User: The target is a PRC-barrel domain-containing protein from Alphaproteobacteria, possibly just one domain of it, and the binder is an antibody Fv.

Target: MDSIDSEGCDEDWDQDLADDLIGSSLLVGLTYVDPEGALLGRRQVFGIVETVDAEAGIVIRTGDGHAPFTVAPLLDAIEVGEPGLYQLADQDRVVENPDFTALFTVTRPRRN

Starting design: VH: EVQLQQSGPELVKPGASVKMSCKASGYTSNILFIHWVKQKPGQGLEWIGYISLGIDRTKYNEKFKGKATLTSDKSSSTAYMELSSLTSEDSAVYYCARPGSYGYWGQGTLVTVSA VL: DIVMTQSPATLSVTPGDRVSLSCRASQSVDNGLHWYRQKSHESPRLLIKYASTLMSGIPSRFSGSGSGSDFTLSINSVEPEDVGVYYCQNREFAKTTFGSGTKLEIK

Computed backbone of the complex, before any changes:
């Protein structure tokens, strides 16, 4: 019996990877740019993936008591985490051997 | 559909090594992990470790470090597990499984260690 | 390491009985717990994922409940085909543990 994906079945959606991500550790690097591509800032987020949904995105529980962090469901950006120690420059924190890593570029409007 | 096909049963002597395989097919994912699980006759399930196919990133349950060695062959989508210095405690069925919710299991490889 | 403790070890029942199988984690796993049934000479079969989500093709007499560290698998009316060993599993991608199992058998 073939397994049918939940709602939002799409030929490009990688449900096998989505399932692997749930419960795994994920280290995310975010680069914020304006519509012209100018750097606005960078952020790093680390935690355990709670849910993965093609519409709602990837929800990450960081374990620090804050609300979960959500990133876009761009599974093509996910890579196997290379072994090692990762220094999170924007947090006095070291992450060891994340299961997965991802780099995202987020375009934001700029206002003055 | 995802399918995991494991190699056939092994009868081996104490002190020897055995290498078994788990061939994966039916994937759409660019990233593939294979987990290994041990089950002694009449007993429960025990996680051994995992390997990412092609990249060979591994992680082991501490209990199995030095006992199990995980490798892979990217071109054939096959994961391998070698068990060394076999004793009667290693007699078991060994499963490979696709992670996520562990909805895909191989059929198991029976290893019997007998004098 | 998270230790998964299942009880009872063996549960002998009559068809039609309502049964509950217990699984306790040594520390919180939120809802990251799965239930499997293994019939004799077969690979484990996933029944319930994330504590309460019933897998496709599994009869509705099966249900799961709980969160944090205490979890229950229930079978509303046991049928003879339900015999087997039931395992709970702490769901962590990079490190997972299984409970010792509950054997369900028919009297």
């Amino acid at each position: 019996m073939d397994s049918i994906d939940s709602e939002g079945c799409d030929e490009d959606w990688d449900q096998d990877l989505a399932d692997d991500l749930i419960g795994s550790s994920l280290l995310v690097g975010l680069t914020y740019v304006d519509p012209e591509g100018a750097l606005l800032g960078r952020r790093q987020v680390f935690g355990i993936v709670e849910t993965v949904d093609a519409e709602a995105g990837i929800v990450i529980r960081t374990g620090d008591g804050h609300a979960p962090f959500t990133v876009a469901p761009l599974l093509d950006a996910i890579e196997v985490g290379e072994p090692g120690l990762y220094q999170l420059a924007d947090q006095d924190r070291v992450v060891e051997n994340p299961d997965f890593t991802a780099l995202f570029t987020v375009t934001r409007p700029r206002r003055n | 559909e995802v399918q995991l096909q494991q190699s056939g049963p092994e009868l081996v002597k104490p002190g020897a090594s055995v290498k078994m395989s788990c061939k994966a097919s039916g994937y759409t994912s660019n990233i593939l992990f294979i987990h290994w699980v041990k089950q002694k006759p009449g007993q429960g399930l025990e996680w051994i470790g995992y390997i990412s196919l092609g990249i060979d990133r591994t992680k082991y349950n501490e209990k199995f470090k030095g006992k199990a060695t995980l490798t892979s062959d990217k071109s054939s989508s096959t994961a391998y597990m070698e068990l060394s210095s076999l004793t009667s405690e290693d007699s078991a069925v060994y499963y490979c499984a696709r992670p996520g919710s562990y909805g895909y299991w191989g059929q198991g490889t029976l290893v019997t260690v007998s004098a | 390491d998270i230790v998964m403790t299942q009880s009872p070890a063996t549960l002998s029942v009559t068809p039609g009985d309502r049964v509950s199988l217990s699984c306790r984690a040594s520390q919180s796993v939120d809802n990251g717990l799965h239930w499997y049934r293994q019939k004799s000479h077969e690979s484990p079969r996933l029944l319930i994922k994330y504590a309460s989500t019933l897998m496709s093709g599994i009869p509705s007499r099966f249900s799961g409940s709980g969160s944090g560290s205490d979890f229950t698998l229930s079978i509303n009316s046991v049928e003879p085909e339900d015999v087997g060993v039931y395992y709970c599993q702490n769901r962590e991608f990079a490190k997972t543990t299984f409970g010792s199992g509950t054997k369900l058998e028919i009297k």

How does the binder sit?

Expert: All structures and outcomes here are computed, not measured, so real binding may differ. Numbering is sequential along each chain; H: and L: mark the binder's heavy and light chains, and unprefixed residues are the target's.

H:I31, H:F33, H:I55 and H:R57 gather around V80 on a target strand. H:S29 and H:R98 reach an acidic stretch running from D14 to D20. On the light chain, L:Y50 rests against I22, while L:F93 lies against D20, S24, D99 and F100.

User: H:R57, in CDR-H2, rests on V80 and hydrogen-bonds to the backbone of G81, N97 and P98. Give me a call on H:R57E: keep, cut, or indifferent?

Expert: Cut; predicted binding worsens sharply, and no reliable pose emerges. Glutamate cannot donate hydrogen bonds to backbone carbonyls, and its charge probably clashes with this acidic target.

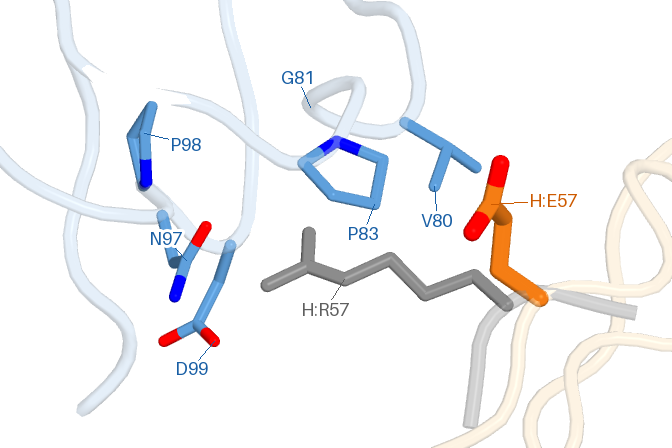
H:R57E overlaid on the earlier pose near G81, N97 and P98, with the old side chain gray, the new one orange and target residues blue. Only one of the repeated predictions is pictured each time, with dashes for its possible hydrogen bonds; the text follows the consensus of the predictions, so the two can differ.

User: Is H:R57Y, replacing the same arginine, a downgrade from the starting design?

Expert: Yes, a large predicted downgrade, again without a trustworthy pose. Tyrosine offers bulk, but its lone hydroxyl probably cannot replace arginine's spread of hydrogen-bond donors.

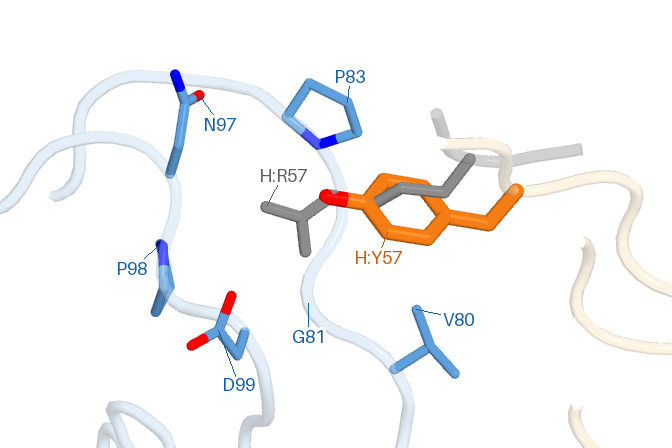
H:R57Y beside V80, G81, N97 and P98.

User: H:S29 hydrogen-bonds to D14, H:F33 lies against V80 and F100, H:R98 grips D16's backbone and salt-bridges D20, and L:D30 has no steady contact. How does H:S29R+H:F33I+H:R98Y+L:D30E alter the interaction?

Expert: The modelled interaction is greatly diminished, and the binder's placement is uncertain. Losing a salt bridge and an aromatic ring could both hurt, but the changes cannot be judged separately.

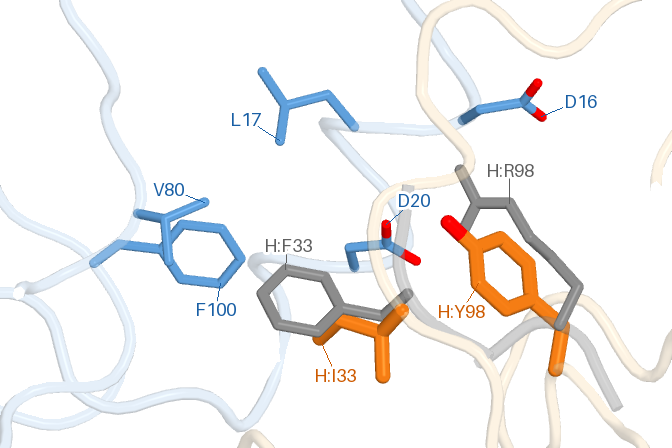
H:R98Y and H:F33I overlaid on the earlier pose near D16, D20, V80 and F100.

User: H:N30, in CDR-H1, makes no lasting contact with the target. Should H:N30R be avoided?

Expert: No, it boosts predicted binding and gives the best design so far. The arginine hydrogen-bonds to the backbone of L75, D76 and I78, leans on D76 and forms a salt bridge with E79. Its reach and charge likely suit the end of this short helix, where backbone carbonyls lie near acidic side chains.

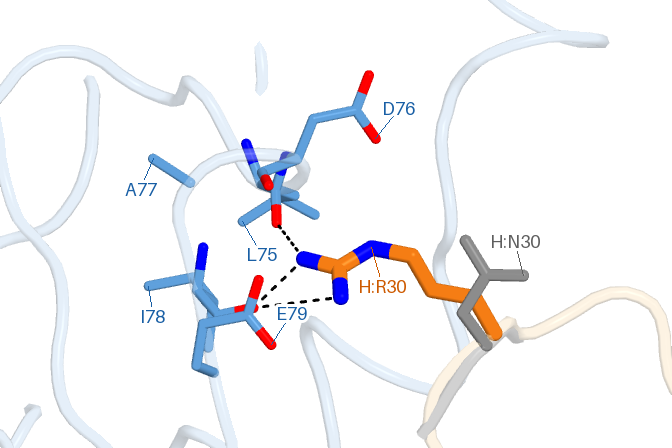
H:N30R beside L75, D76, I78 and E79.

User: With that arginine in place, L:Y50 hydrogen-bonds to D19 and rests on I22, and L:R91 salt-bridges D20. Is binding lost with H:R30S+H:F33W+L:Y50K+L:R91K, which also replaces the ring beside V80?

Expert: Yes, predicted binding declines steeply, with no dependable pose. Serine is probably too short to span H:R30's partners, though any of the other changes may contribute.

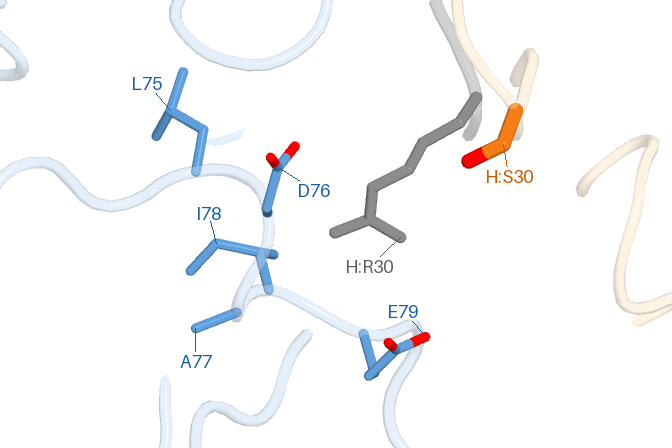
H:R30S overlaid on the earlier pose near L75, D76, I78 and E79.

User: H:R30 holds the helix end and H:R98 now pairs with D16 and D20, while L:E92 grazes G23 and L:F93 only brushes G23, S24 and D99. What is your call on H:R30Y+H:R98Q+L:E92L+L:F93L?

Expert: Cut; binding is expected to be far weaker, and the complex has no clear arrangement. Removing two arginines that face acids is a plausible cause, though neither is isolated.

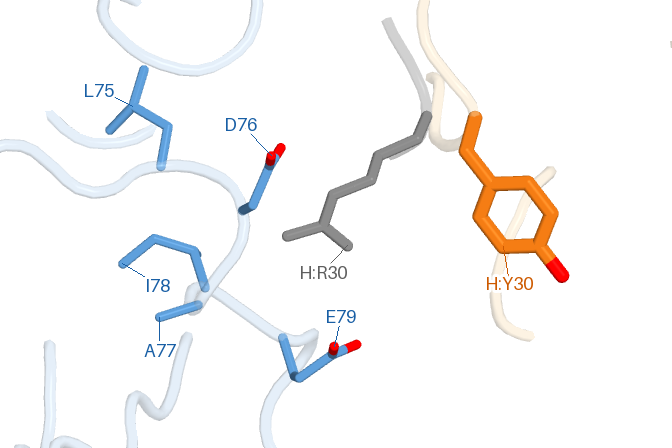
H:R30Y overlaid on the earlier pose near L75, D76, I78 and E79.

User: L:R91, in CDR-L3, forms a salt bridge with D20. Is L:R91L a downgrade from the best design so far?

Expert: Yes, a major one in the prediction, which finds no convincing pose. Leucine offers an aspartate neither charge nor hydrogen bonds, which suggests that D20 needs a partner here.

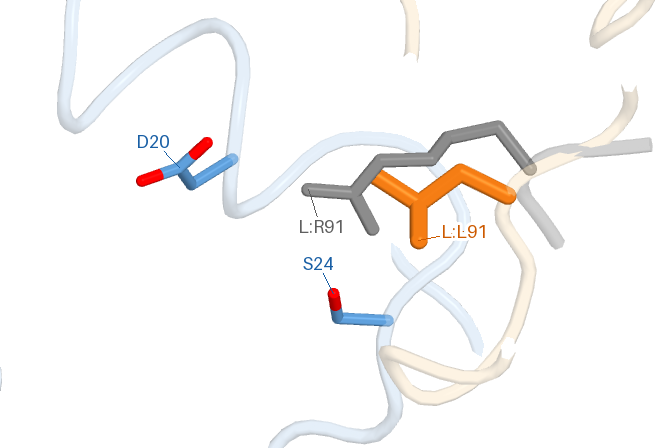
L:R91L overlaid on the earlier pose near D20 and S24.

User: H:R30 engages the helix end, H:S52 touches V80, L:D30 now pairs with the target's R61, and L:F93 skims G23, S24 and D99. What does H:R30Q+H:S52P+L:D30W+L:F93P do to the interaction?

Expert: The predicted interaction is diminished. H:Q30 merely brushes D14, L75, D76 and I78. H:P52 still meets V80, L:W30 lies against G23, and L:P93 grazes G23 and S24. Elsewhere, H:I31 leaves L17, H:F33 leaves V80, and H:R57 loses its bond to P98. The missing H:R30 network may matter, but the blame cannot be divided.

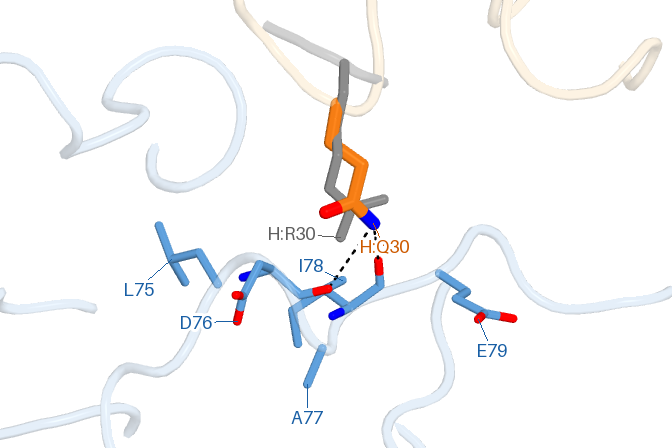
H:R30Q beside L75, D76, I78 and E79.

User: L:E92 makes only glancing contact with G23. Should L:E92D be avoided?

Expert: Not necessarily; it is predicted to be neutral, and is not carried forward. Aspartate grazes G23 too, so shortening this acid apparently costs little.

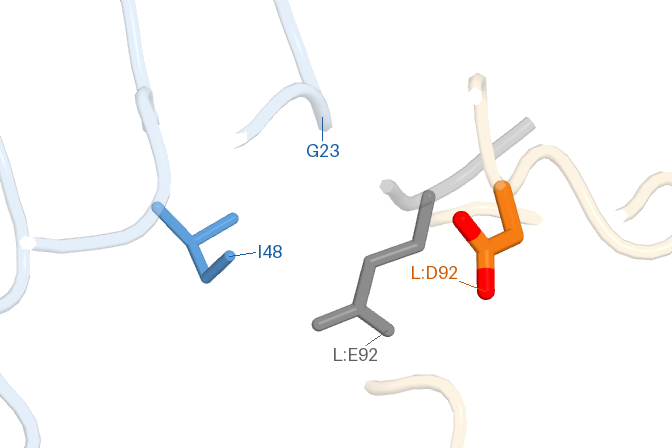
L:E92D beside G23 and I48.

User: H:D56 has no steady contact, L:R91 pairs with D20, L:E92 skims G23, and L:A94 hardly reaches D99. Is binding lost with H:D56G+L:R91K+L:E92I+L:A94M?

Expert: No, the prediction shows a large gain, making this the best design so far. L:M94 packs against D99 and F100, L:K91 hydrogen-bonds to D20's backbone in place of the salt bridge, and L:F93 gains contact with I48. H:G56 stays clear of the target and L:I92 still just grazes G23.

Added nonpolar packing and the removal of two acids near an acidic target could both help, but no single change can claim the credit. L:R91K also appeared in an earlier, much weaker candidate, so it guarantees nothing by itself.

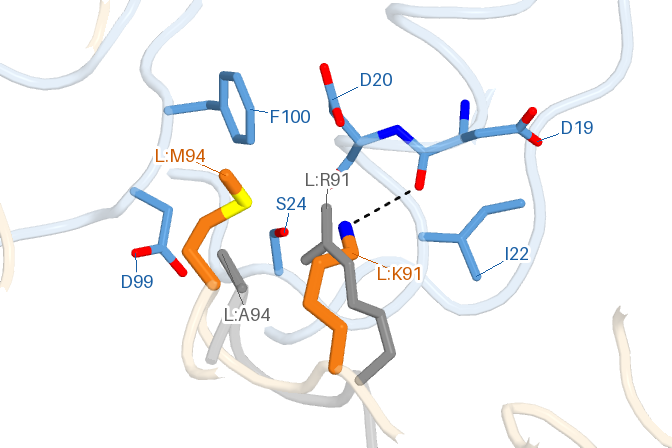
L:R91K and L:A94M near D20, D99 and F100.

User: In this new design, H:R30 still holds the helix end, H:S101 and L:Y50 hydrogen-bond to D19, and H:Y102 rests on Q15 and D16. Keep, cut, or indifferent on H:R30G+H:S101P+H:Y102F+L:Y50Q?

Expert: Cut; computed binding worsens greatly, and no pose is credible. Glycine removes the arginine's reach and proline removes a hydroxyl that serves D19, either of which could contribute.

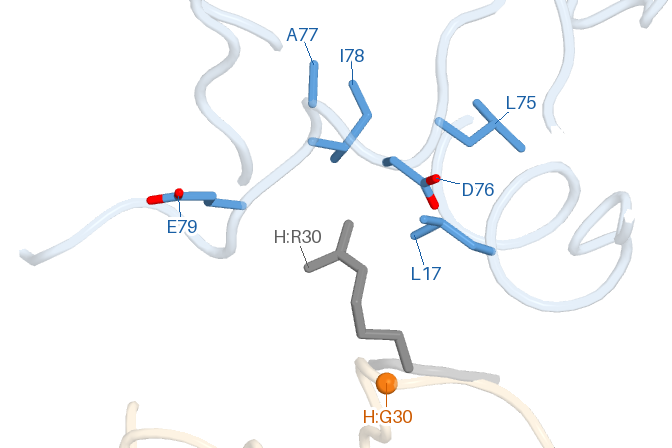
H:R30G overlaid with L75, D76, I78 and E79.

User: L:K91 hydrogen-bonds to D20's backbone. Should L:K91N be considered a downgrade?

Expert: Yes, a predicted downgrade. Asparagine makes no steady contact, and L:F93 slips off S25, although L:M94 picks up S24. The shorter, neutral side chain probably cannot stand in for lysine beside D20.

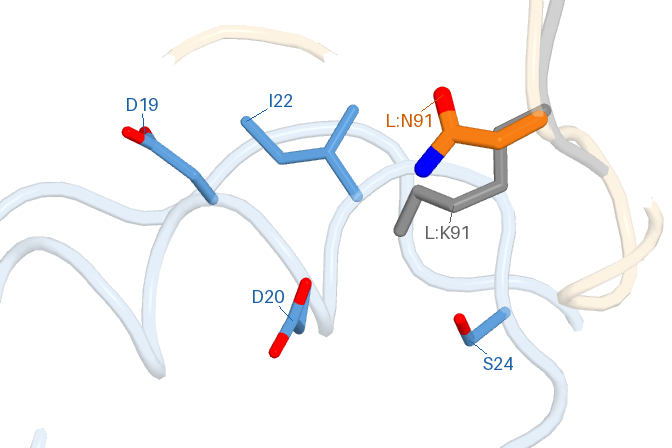
L:K91N near D19, D20, I22 and S24.

User: L:Y50, in CDR-L2, bonds to D19 and lies against I22. How does L:Y50D alter the interaction?

Expert: It is strongly diminished in the prediction. Aspartate keeps neither contact, and L:F93 loses S25. It likely lacks the surface to cover I22 and is repelled by D19.

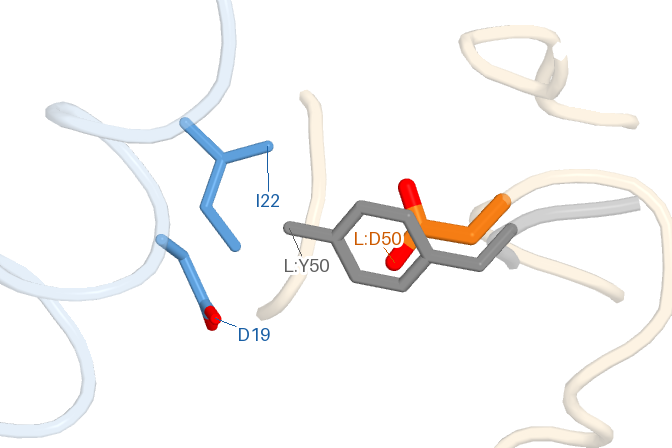
L:Y50D beside D19 and I22.

User: H:F33, in CDR-H1, now nestles against D20, V80 and F100. Should H:F33W be avoided?

Expert: Yes, predicted binding drops sharply. Tryptophan keeps V80 and F100 but not D20, and L:M94 loses F100. H:R30 gains a backbone hydrogen bond with D14 and L:D30 a salt bridge with R61, without making up the loss. The larger ring may be crowding a snug site.

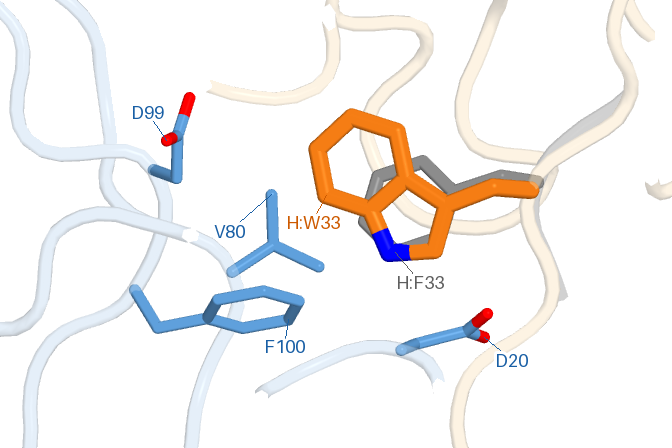
H:F33W among D20, V80, D99 and F100.

User: Back to L:K91 and its bond to D20's backbone. Is binding lost with L:K91Y?

Expert: Yes, modelled binding declines heavily, even though tyrosine hydrogen-bonds to D20. H:I31 gains I78, but H:R57 loses P83 and L:F93 loses S25. Taken with leucine and asparagine, this suggests the position needs a flexible, positively charged side chain, and a hydrogen bond alone is not enough.

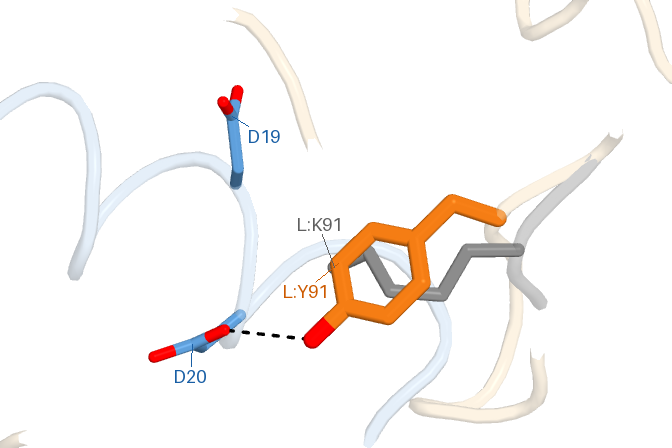
L:K91Y near D19 and D20, with the old binder overlaid on the new pose.

User: H:S29 bonds to D14, H:I31 sits against L17, E79 and V80, L:Y50 meets D19 and I22, and L:I92 grazes G23. What is the call on H:S29I+H:I31H+L:Y50F+L:I92Y?

Expert: Cut; predicted binding is much worse, with the pose left unresolved. Two hydroxyls that serve aspartates disappear, and a polar ring enters a largely nonpolar contact. Any of these might be responsible.

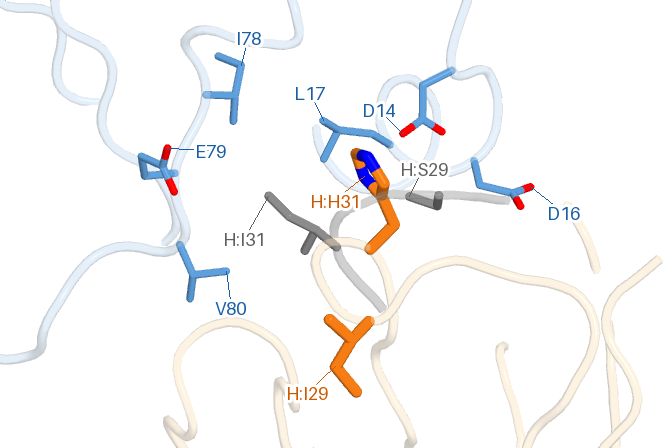
H:I31H and H:S29I overlaid on the earlier pose near D14, L17, E79 and V80.

User: H:R30 grips the helix end, H:I55 touches V80, H:R57 bonds to the backbone of G81, N97 and P98, and H:S101 bonds to D19. Is H:R30T+H:I55V+H:R57Y+H:S101G a downgrade?

Expert: Yes, a severe one by prediction. H:T30 only brushes D14, H:G101 only brushes D19, and H:R98 loses its salt bridge with D16. H:V55 keeps V80, while H:Y57 lies along V80 to P83 without the arginine's hydrogen bonds. Packing apparently cannot replace so much polar contact, though the individual costs are unknown.

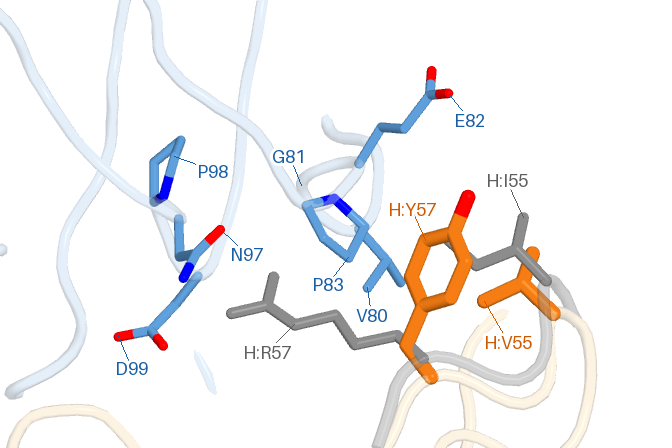
H:R57Y and H:I55V near V80, G81, E82 and P83.

User: H:I55, in CDR-H2, rests against V80. State how H:I55F alters the interaction.

Expert: The predicted interaction is greatly diminished. Phenylalanine touches more, spreading from V80 to P83, and L:F93 gains packing against G23. However, H:K59 loses its salt bridge with D99, L:M94 leaves D99, and L:F93 leaves S25. The bulkier ring may shift the binder enough to loosen contacts elsewhere.

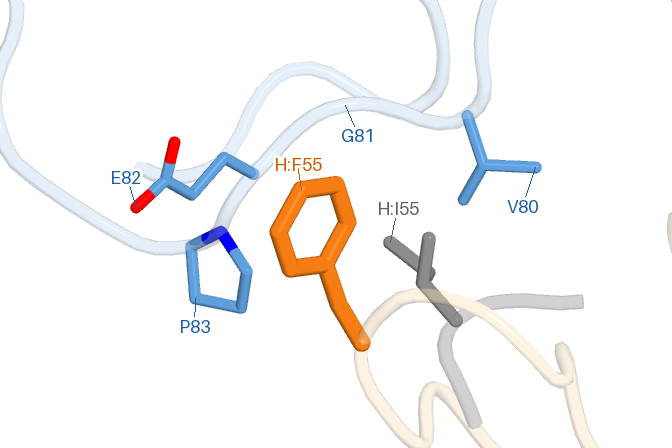
H:I55F beside V80, G81, E82 and P83.

User: Which design comes out best overall, and what does this target want?

Expert: The best carries H:N30R+H:D56G+L:R91K+L:E92I+L:A94M. It is predicted to bind far better than the starting design, with a confidently modelled interface.

Final design: VH: EVQLQQSGPELVKPGASVKMSCKASGYTSRILFIHWVKQKPGQGLEWIGYISLGIGRTKYNEKFKGKATLTSDKSSSTAYMELSSLTSEDSAVYYCARPGSYGYWGQGTLVTVSA VL: DIVMTQSPATLSVTPGDRVSLSCRASQSVDNGLHWYRQKSHESPRLLIKYASTLMSGIPSRFSGSGSGSDFTLSINSVEPEDVGVYYCQNKIFMKTTFGSGTKLEIK

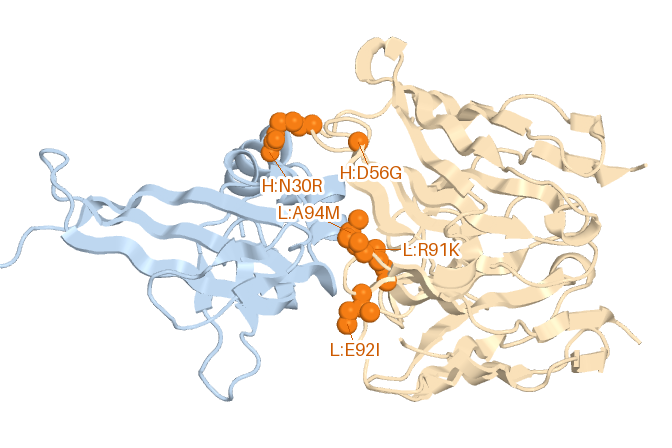
The final complex, with the target pale blue, the binder pale orange and side chains that differ from the start as orange spheres.

The predictions favor long, positively charged side chains facing the target's acids and backbone carbonyls: H:R30 at L75 to E79, H:R57 at G81, N97 and P98, and lysine or arginine at L:91 beside D20. H:R98 and H:K59 add salt bridges, although neither is tested alone.

Around V80 and F100, they favor nonpolar residues of fitting size, namely H:I31, H:F33 and H:I55, with L:M94 and L:F93 extending the packing. L:Y50 suits D19 and I22 by combining a hydroxyl with a ring, and H:S29 and H:S101 supply small hydroxyl partners for D14 and D19.

They disfavor acids at H:57 or L:50, neutral replacements for H:R57 or the basic residue at L:91, and larger rings at H:33 or H:55, where added bulk appears to cost contacts elsewhere.